# Nanobody design against the tail assembly chaperone

Target, the tail assembly chaperone: MSFKVTLSERLPDFQLPVKFVLPNGVEATFAFTVKALTSSELNATLKNAEKQTGAQFVKSLASGWELEDEFNDENINKLVDSYPAVVGGLISTYTQALAGYRVKN

Starting nanobody, numbered sequentially along the chain: EVQLVESGGGLVQPGGSLRLSCAASGYTFGIFLMGWYRQAPGKGREFVAAITREGATIYADSVKGRFTISRDNSKNTVYLQMNSLRAEDTAVYYCAAFFFSGEIRTYWGQGTQVTVSS

In silico complex, binder last:
């Protein structure tokens, strides 16, 4: 896919593998489909995050996931209630991907 | 509950530097993000910088290249190194901790004054 950035178009959503640690210490990974927010949109998301539910916060960054379950408020809340570390893992991985903080060999 | 204590504010000349600290105590296991906001007189509180538990950093455009946020994971303490300070950086700087338990909650420090004046 050849991609050109224009001022009037949002970059395509992309797959973001997110790692997090389960309560038993085991590391888990699964992918979200995330929005390519601009810097101003990301800053606004963080400014407005207070009092958001887990589902509201996740949907502010993501539009889907690789799970077979439907991507909706009920299932997102079940995920983050079971694995609260997903919230921190998502924002951390997202920030690195969007800002270009990729580890180089 | 989470308590946040800021320190390091003061008066500084334009072009100068300050280093702010914020230590979190209490029940800190749910904190996934810590950072700094600031509020100038007569204005709303604005985002400055944040850092995740893993060390990923987020900056407001107005401070990129001048401010550096860092974290000491062993102490639940974050630092804001502020360089090349300008008059427009004058504000009360508030430490914030983002906590998740069913919903996102934000804990705030009492604030520390930073004044940039010749």
């Amino acid at each position: 896919m050849s991609f050109k950035v224009t001022l009037s178009e949002r970059l395509p959503d992309f797959q973001l593998p997110v790692k997090f640690v389960l309560p038993n210490g085991v590391e888990a990974t699964f992918a979200f489909t995330v929005k390519a927010l601009t810097s101003s949109e990301l800053n606004a998301t963080l400014k407005n995050a207070e009092k958001q539910t887990g589902a509201q916060f996740v949907k502010s960054l993501a539009s889907g996931w690789e799970l077979e379950d439907e991507f909706n408020d009920e299932n997102i809340n079940k995920l983050v209630d079971s694995y609260p570390a997903v919230v921190g893992g998502l924002i951390s991985t997202y920030t690195q991907a969007l800002a270009g903080y990729r580890v180089k060999n | 509950e989470v308590q946040l204590v800021e320190s390091g504010g003061g008066l500084v000349q334009p072009g100068g530097s300050l280093r702010l600290s914020c230590a979190a105590s209490g029940y800190t296991f749910g904190i996934f993000l810590m950072g700094w906001y600031r509020q100038a007189p007569g204005k709303g509180r604005e985002f400055v910088a944040a850092i995740t538990r893993e060390g990923a950093t987020i900056y407001a455009d107005s401070v990129k290249g001048r401010f550096t946020i860092s974290r000491d994971n062993s102490k639940n303490t974050v630092y804001l190194q502020m360089n090349s300070l300008r008059a427009e950086d004058t504000a009360v700087y508030y430490c914030a901790a983002f906590f998740f338990s069913g919903e996102i909650r934000t804990y705030w420090g009492q604030g520390t004054q930073v004044t940039v004046s010749s």

All structures and binding effects described here are computed predictions, and none has been measured.

Round 1. The binder edits F32H, L33M and T106I together give a predicted loss against the starting design, which remains the parent (the best design so far). In the parent's CDR1, F32 rests on target V87, G88 and I91 and L33 grazes target L46, while T106 in CDR3 lies against target E50. The variant cannot be placed reliably. Polar histidine may suit the nonpolar patch poorly, but the three effects cannot be separated.

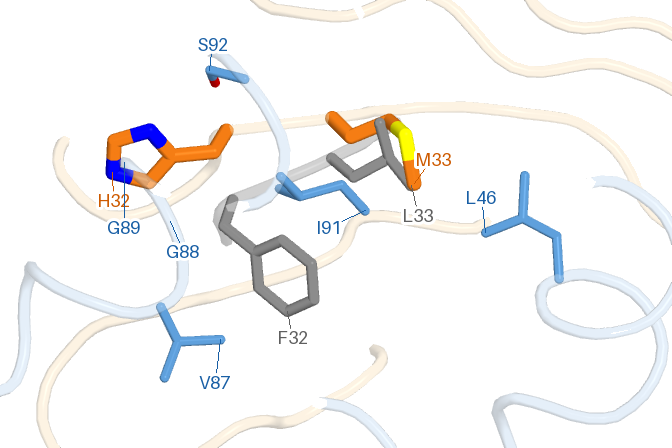
F32H and L33M near target L46, V87, G88 and I91, with old side chains in gray, new ones in orange and target residues in blue. Throughout, dashed lines are the polar contacts of just the one model drawn; the text follows the consensus of the predictions, so the two can differ.

Round 2. I58T, in CDR2, brings a predicted loss and is dropped. The parent's I58 packs against target L46 and T95, and no dependable complex emerges with threonine. In this parent, the smaller, more polar side chain probably gives up hydrophobic contact without making up for it.

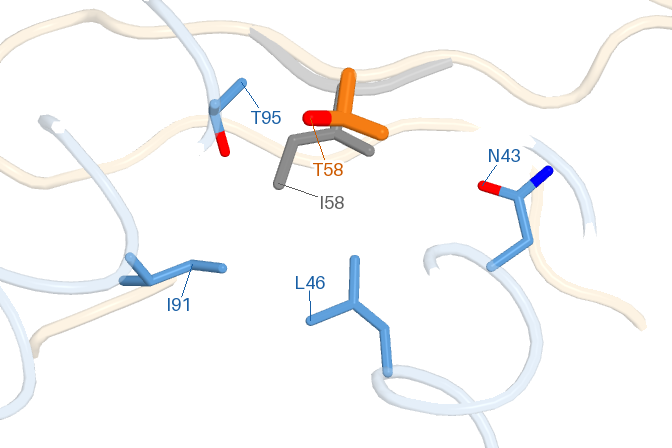
I58T overlaid on the parent's pose, beside target N43, L46, I91 and T95.

Round 3. Pairing T57W in CDR2 with F98V in CDR3 produces a large predicted loss. Binder T57 only brushes target T95 and Y101, and binder F98 sits against target A49. The new contacts are uncertain. Tryptophan could be too bulky or valine too short, and neither is kept.

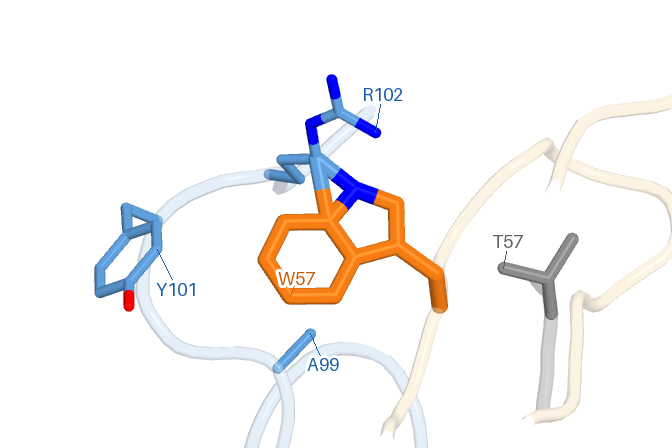
T57W with target A99, Y101 and R102.

Round 4. F32E, A56I and F98V lead to a large predicted loss, so the parent stands. Binder A56, in CDR2, fits against target S92, T95 and Q96, where isoleucine may lack room. Glutamate would bring a charge to the nonpolar patch around target V87, and valine would have less reach toward target A49. Without a trustworthy model of the variant, any of these could be responsible.

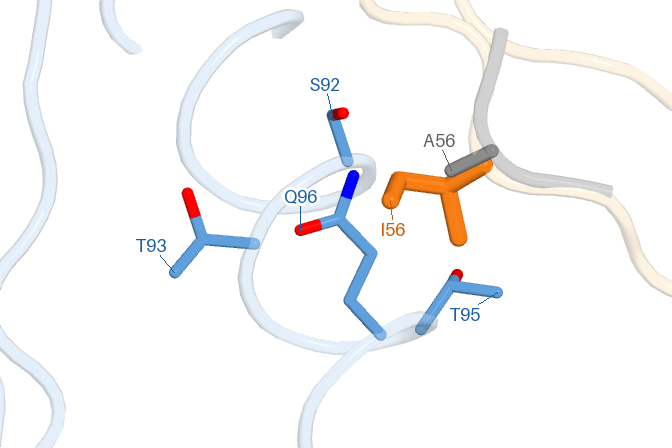
A56I overlaid on the parent's pose, with target S92, T93, T95 and Q96.

Round 5. F99V and E103I, both in CDR3, yield a predicted gain and are carried forward. Binder position 99 has no consistent target contact before or after. Where E103 only skimmed target Q52, T53 and G54, I103 packs along the target loop at K51, Q52 and T53. Even polar residues offer carbon surfaces for isoleucine to cover, so E103I is the likelier contributor, though it is not tested alone.

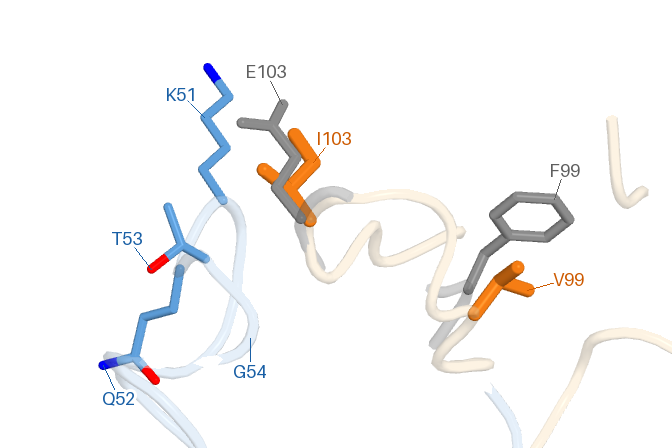
E103I and F99V, with target K51, Q52, T53 and G54.

Round 6. With I58S and G102L, the result is a large predicted loss, and both are discarded. In the current parent, I58 contacts target L42, L46 and T95, while G102 in CDR3 lightly touches target T53 and G54. The variant's placement is unresolved. Serine would remove most of the hydrophobic surface at 58, and leucine may disturb the shape of CDR3.

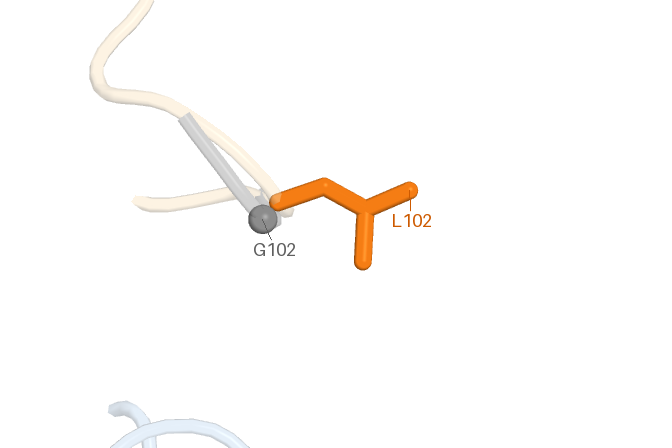
G102L overlaid on the parent's pose, with no target residue near enough to draw.

Round 7. G102E alone causes a large predicted loss, so glycine stays. Its faint contact with target T53 and G54 hardly explains this, and the variant has no reliable structure to compare. Glycine allows backbone angles that other residues resist, and a need for those in CDR3 would fit both this round and round 6.

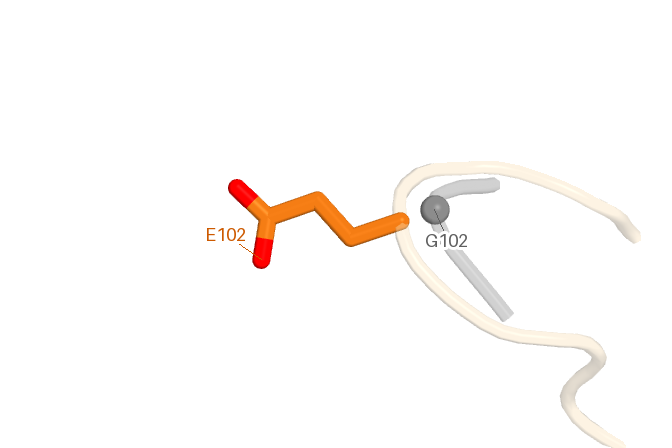
G102E, with no target residue close enough to show.

Round 8. T106I by itself gives a predicted gain and joins the parent. Like threonine, isoleucine lies against target E50, perhaps covering the carbon part of that side chain better. Elsewhere, binder L33 gains packing with target L46 and binder E54 with target S92, while binder I58 loses target L42. The loss in round 1 therefore more likely comes from the CDR1 edits, although the parent there is different.

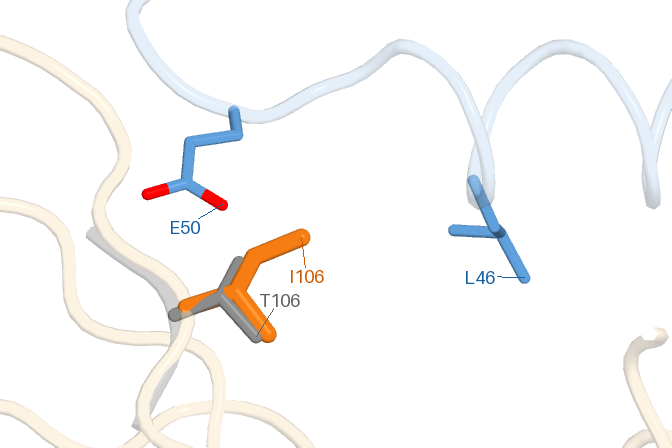
T106I beside target L46 and E50.

Round 9. E54N and I58T in CDR2, with R105Y in CDR3, make a predicted gain, and all three are kept. Binder T58 trades isoleucine's contacts with target L46 and T95 for packing on target L42 and a hydrogen bond to target N43, which also bonds to the backbone of binder Y59. Binder N54 still touches target S92, but the hydrogen bonds to it from binder positions 52 and 54 disappear. Binder Y37 picks up target K47 and binder T52 picks up target T95, while position 105 has no stable contact either way. Since I58T alone is a loss in round 2, its value seems to depend on the surrounding sequence, and no single edit can take the credit.

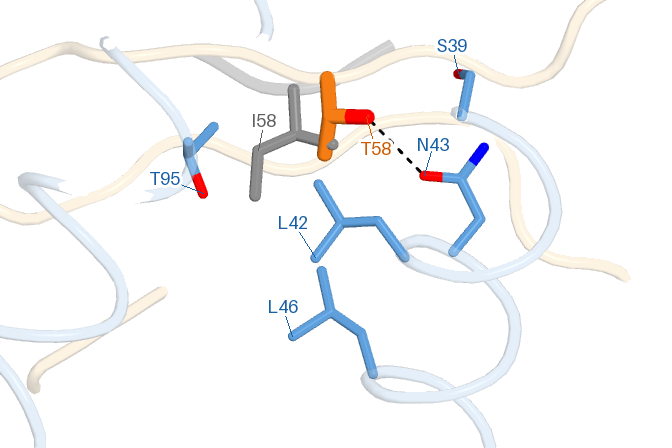
I58T among target S39, L42, N43, L46 and T95.

Round 10. T58V results in a predicted loss, and threonine is retained. Valine has nearly the same shape and still meets target L42, but it has no hydroxyl to bond with target N43. The backbone bond from binder Y59 to N43 also goes, as does the contact between binder T52 and target T95. This suggests that the hydroxyl helps hold CDR2 in its present arrangement.

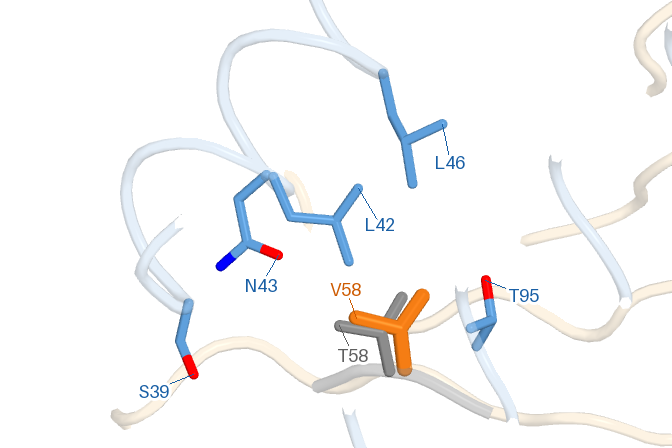
T58V among target S39, L42, N43, L46 and T95.

Round 11. Combining F32L, R53F and F100W gives a large predicted loss and leaves the parent unchanged. Binder F100, in CDR3, nestles among target G54, V80, P84 and V87, next to the patch under binder F32, whereas R53 in CDR2 only grazes target S92. No convincing pose is found for the variant. Shrinking one phenylalanine and enlarging the other may spoil a close hydrophobic fit, though R53F could also contribute.

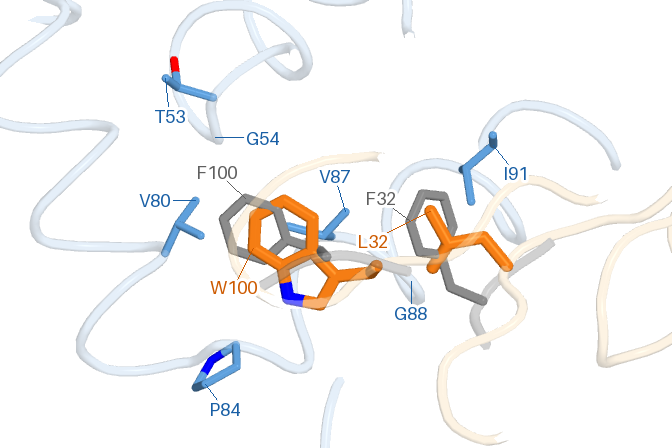
F100W and F32L with target G54, V80, P84, V87, G88 and I91.

Round 12. F32W on its own is a large predicted loss and is not adopted. Tryptophan keeps the contacts with target V87, G88 and I91 and also reaches target F57. However, binder L33, T52 and N54 lose their packing on target L46, T95 and S92, respectively. The larger ring apparently adds a local contact at the cost of unseating its neighbours.

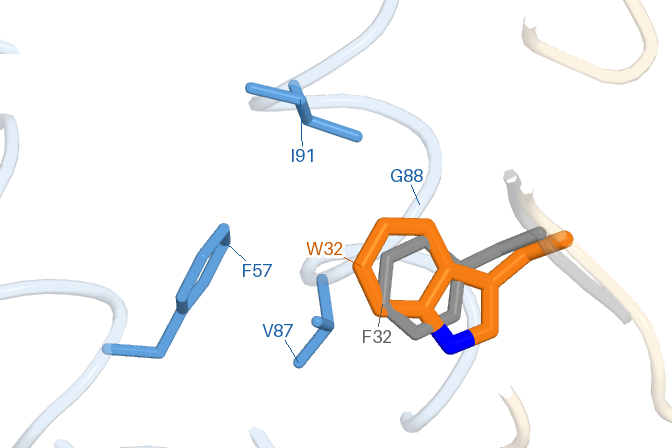
F32W with target F57, V87, G88 and I91.

Round 13. L33G brings a large predicted loss, so leucine remains. The parent's L33 leans on target L46, and the glycine variant cannot be positioned with confidence. Removing the side chain presumably leaves a gap in the hydrophobic contact and may also loosen CDR1.

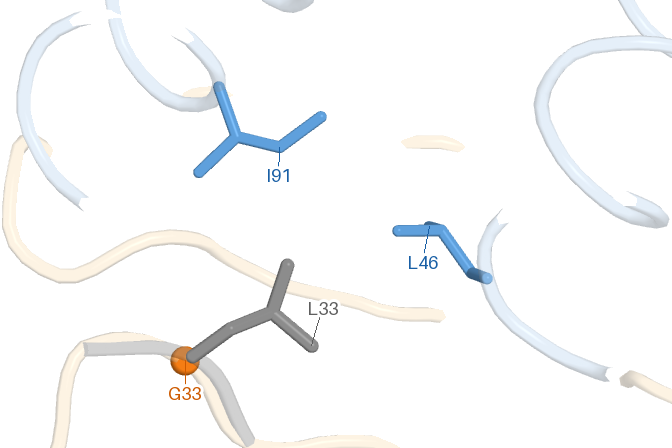
L33G overlaid on the parent's pose, with target L46 and I91.

Round 14. The CDR2 edits T58D and Y59S amount to a predicted loss and are set aside. Binder D58 forms a salt bridge with target R102 in place of the contacts with target L42 and N43, and the backbone bond from position 59 moves from target N43 to S39. Binder K64 comes close to the like charge of target R102, and binder F98 loses target A49. The salt bridge seems too little to offset these changes.

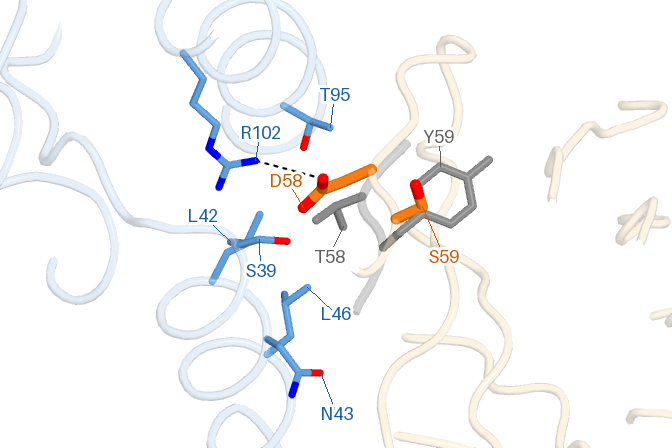
T58D and Y59S with target S39, L42, N43 and R102.

Round 15. F98H delivers a predicted gain and enters the parent. Phenylalanine packs against target L46 and A49, whereas histidine makes a hydrogen bond to the backbone of L46. The benefit plausibly comes from keeping a flat ring while giving a target backbone group a polar partner.

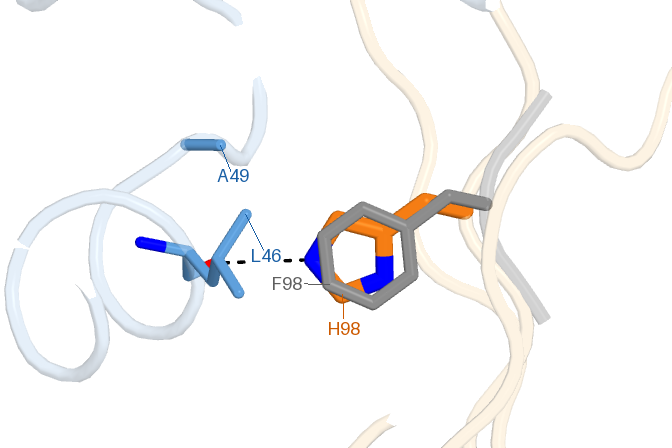
F98H beside target L46 and A49.

Round 16. V99P ends in a large predicted loss, and valine is kept. Neither the parent's valine nor the original phenylalanine holds a steady target contact, and the proline variant has no reliable pose, so contacts do not explain the result. Proline restricts the backbone and lacks an amide hydrogen, which may distort CDR3 between binder H98 and F100.

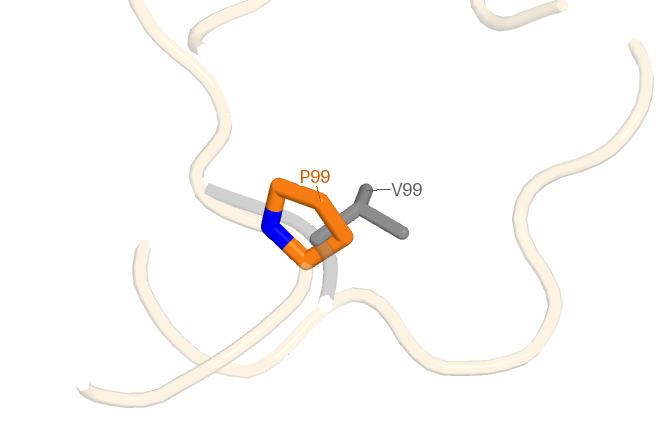
V99P overlaid on the parent's pose, with no target residue near enough to draw.

The best design overall comes from round 15 and carries E54N, I58T, F98H, F99V, E103I, R105Y and T106I. It shows a large predicted gain over the start, and its interface is modelled with confidence.

Final nanobody: EVQLVESGGGLVQPGGSLRLSCAASGYTFGIFLMGWYRQAPGKGREFVAAITRNGATTYADSVKGRFTISRDNSKNTVYLQMNSLRAEDTAVYYCAAHVFSGIIYIYWGQGTQVTVSS

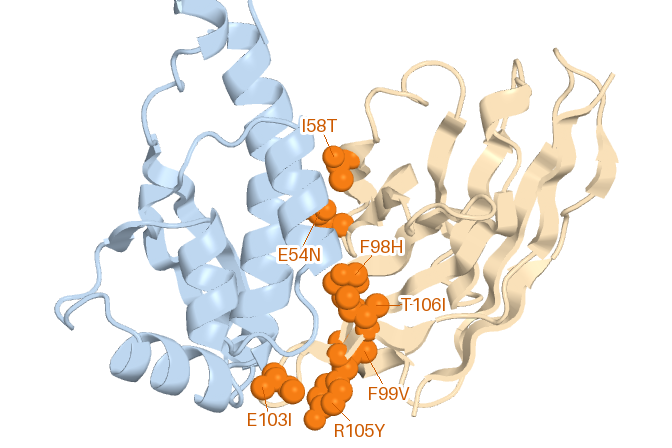
The whole final complex, with the target in pale blue, the binder in pale orange and side chains that differ from the start as orange spheres.

For this target, the predictions favor closely sized hydrophobic side chains: binder F32 on target V87, G88 and I91, binder F100 among target G54, V80, P84 and V87, and binder L33 on target L46. Along the target loop from A49 to T53, they favor isoleucines at binder positions 103, 104 and 106, with the unedited I104 also supplying backbone hydrogen bonds. Polar groups are favored where they have a specific partner: binder H98 with the backbone of target L46 and, in the later designs, binder T58 and the Y59 backbone with target N43.

The predictions argue against tryptophan at binder position 32, removing the side chain at 33, proline at 99 and replacing glycine at 102. They also disfavor giving up the hydrogen bonds to target N43 once these have formed, even in a variant that gains a salt bridge.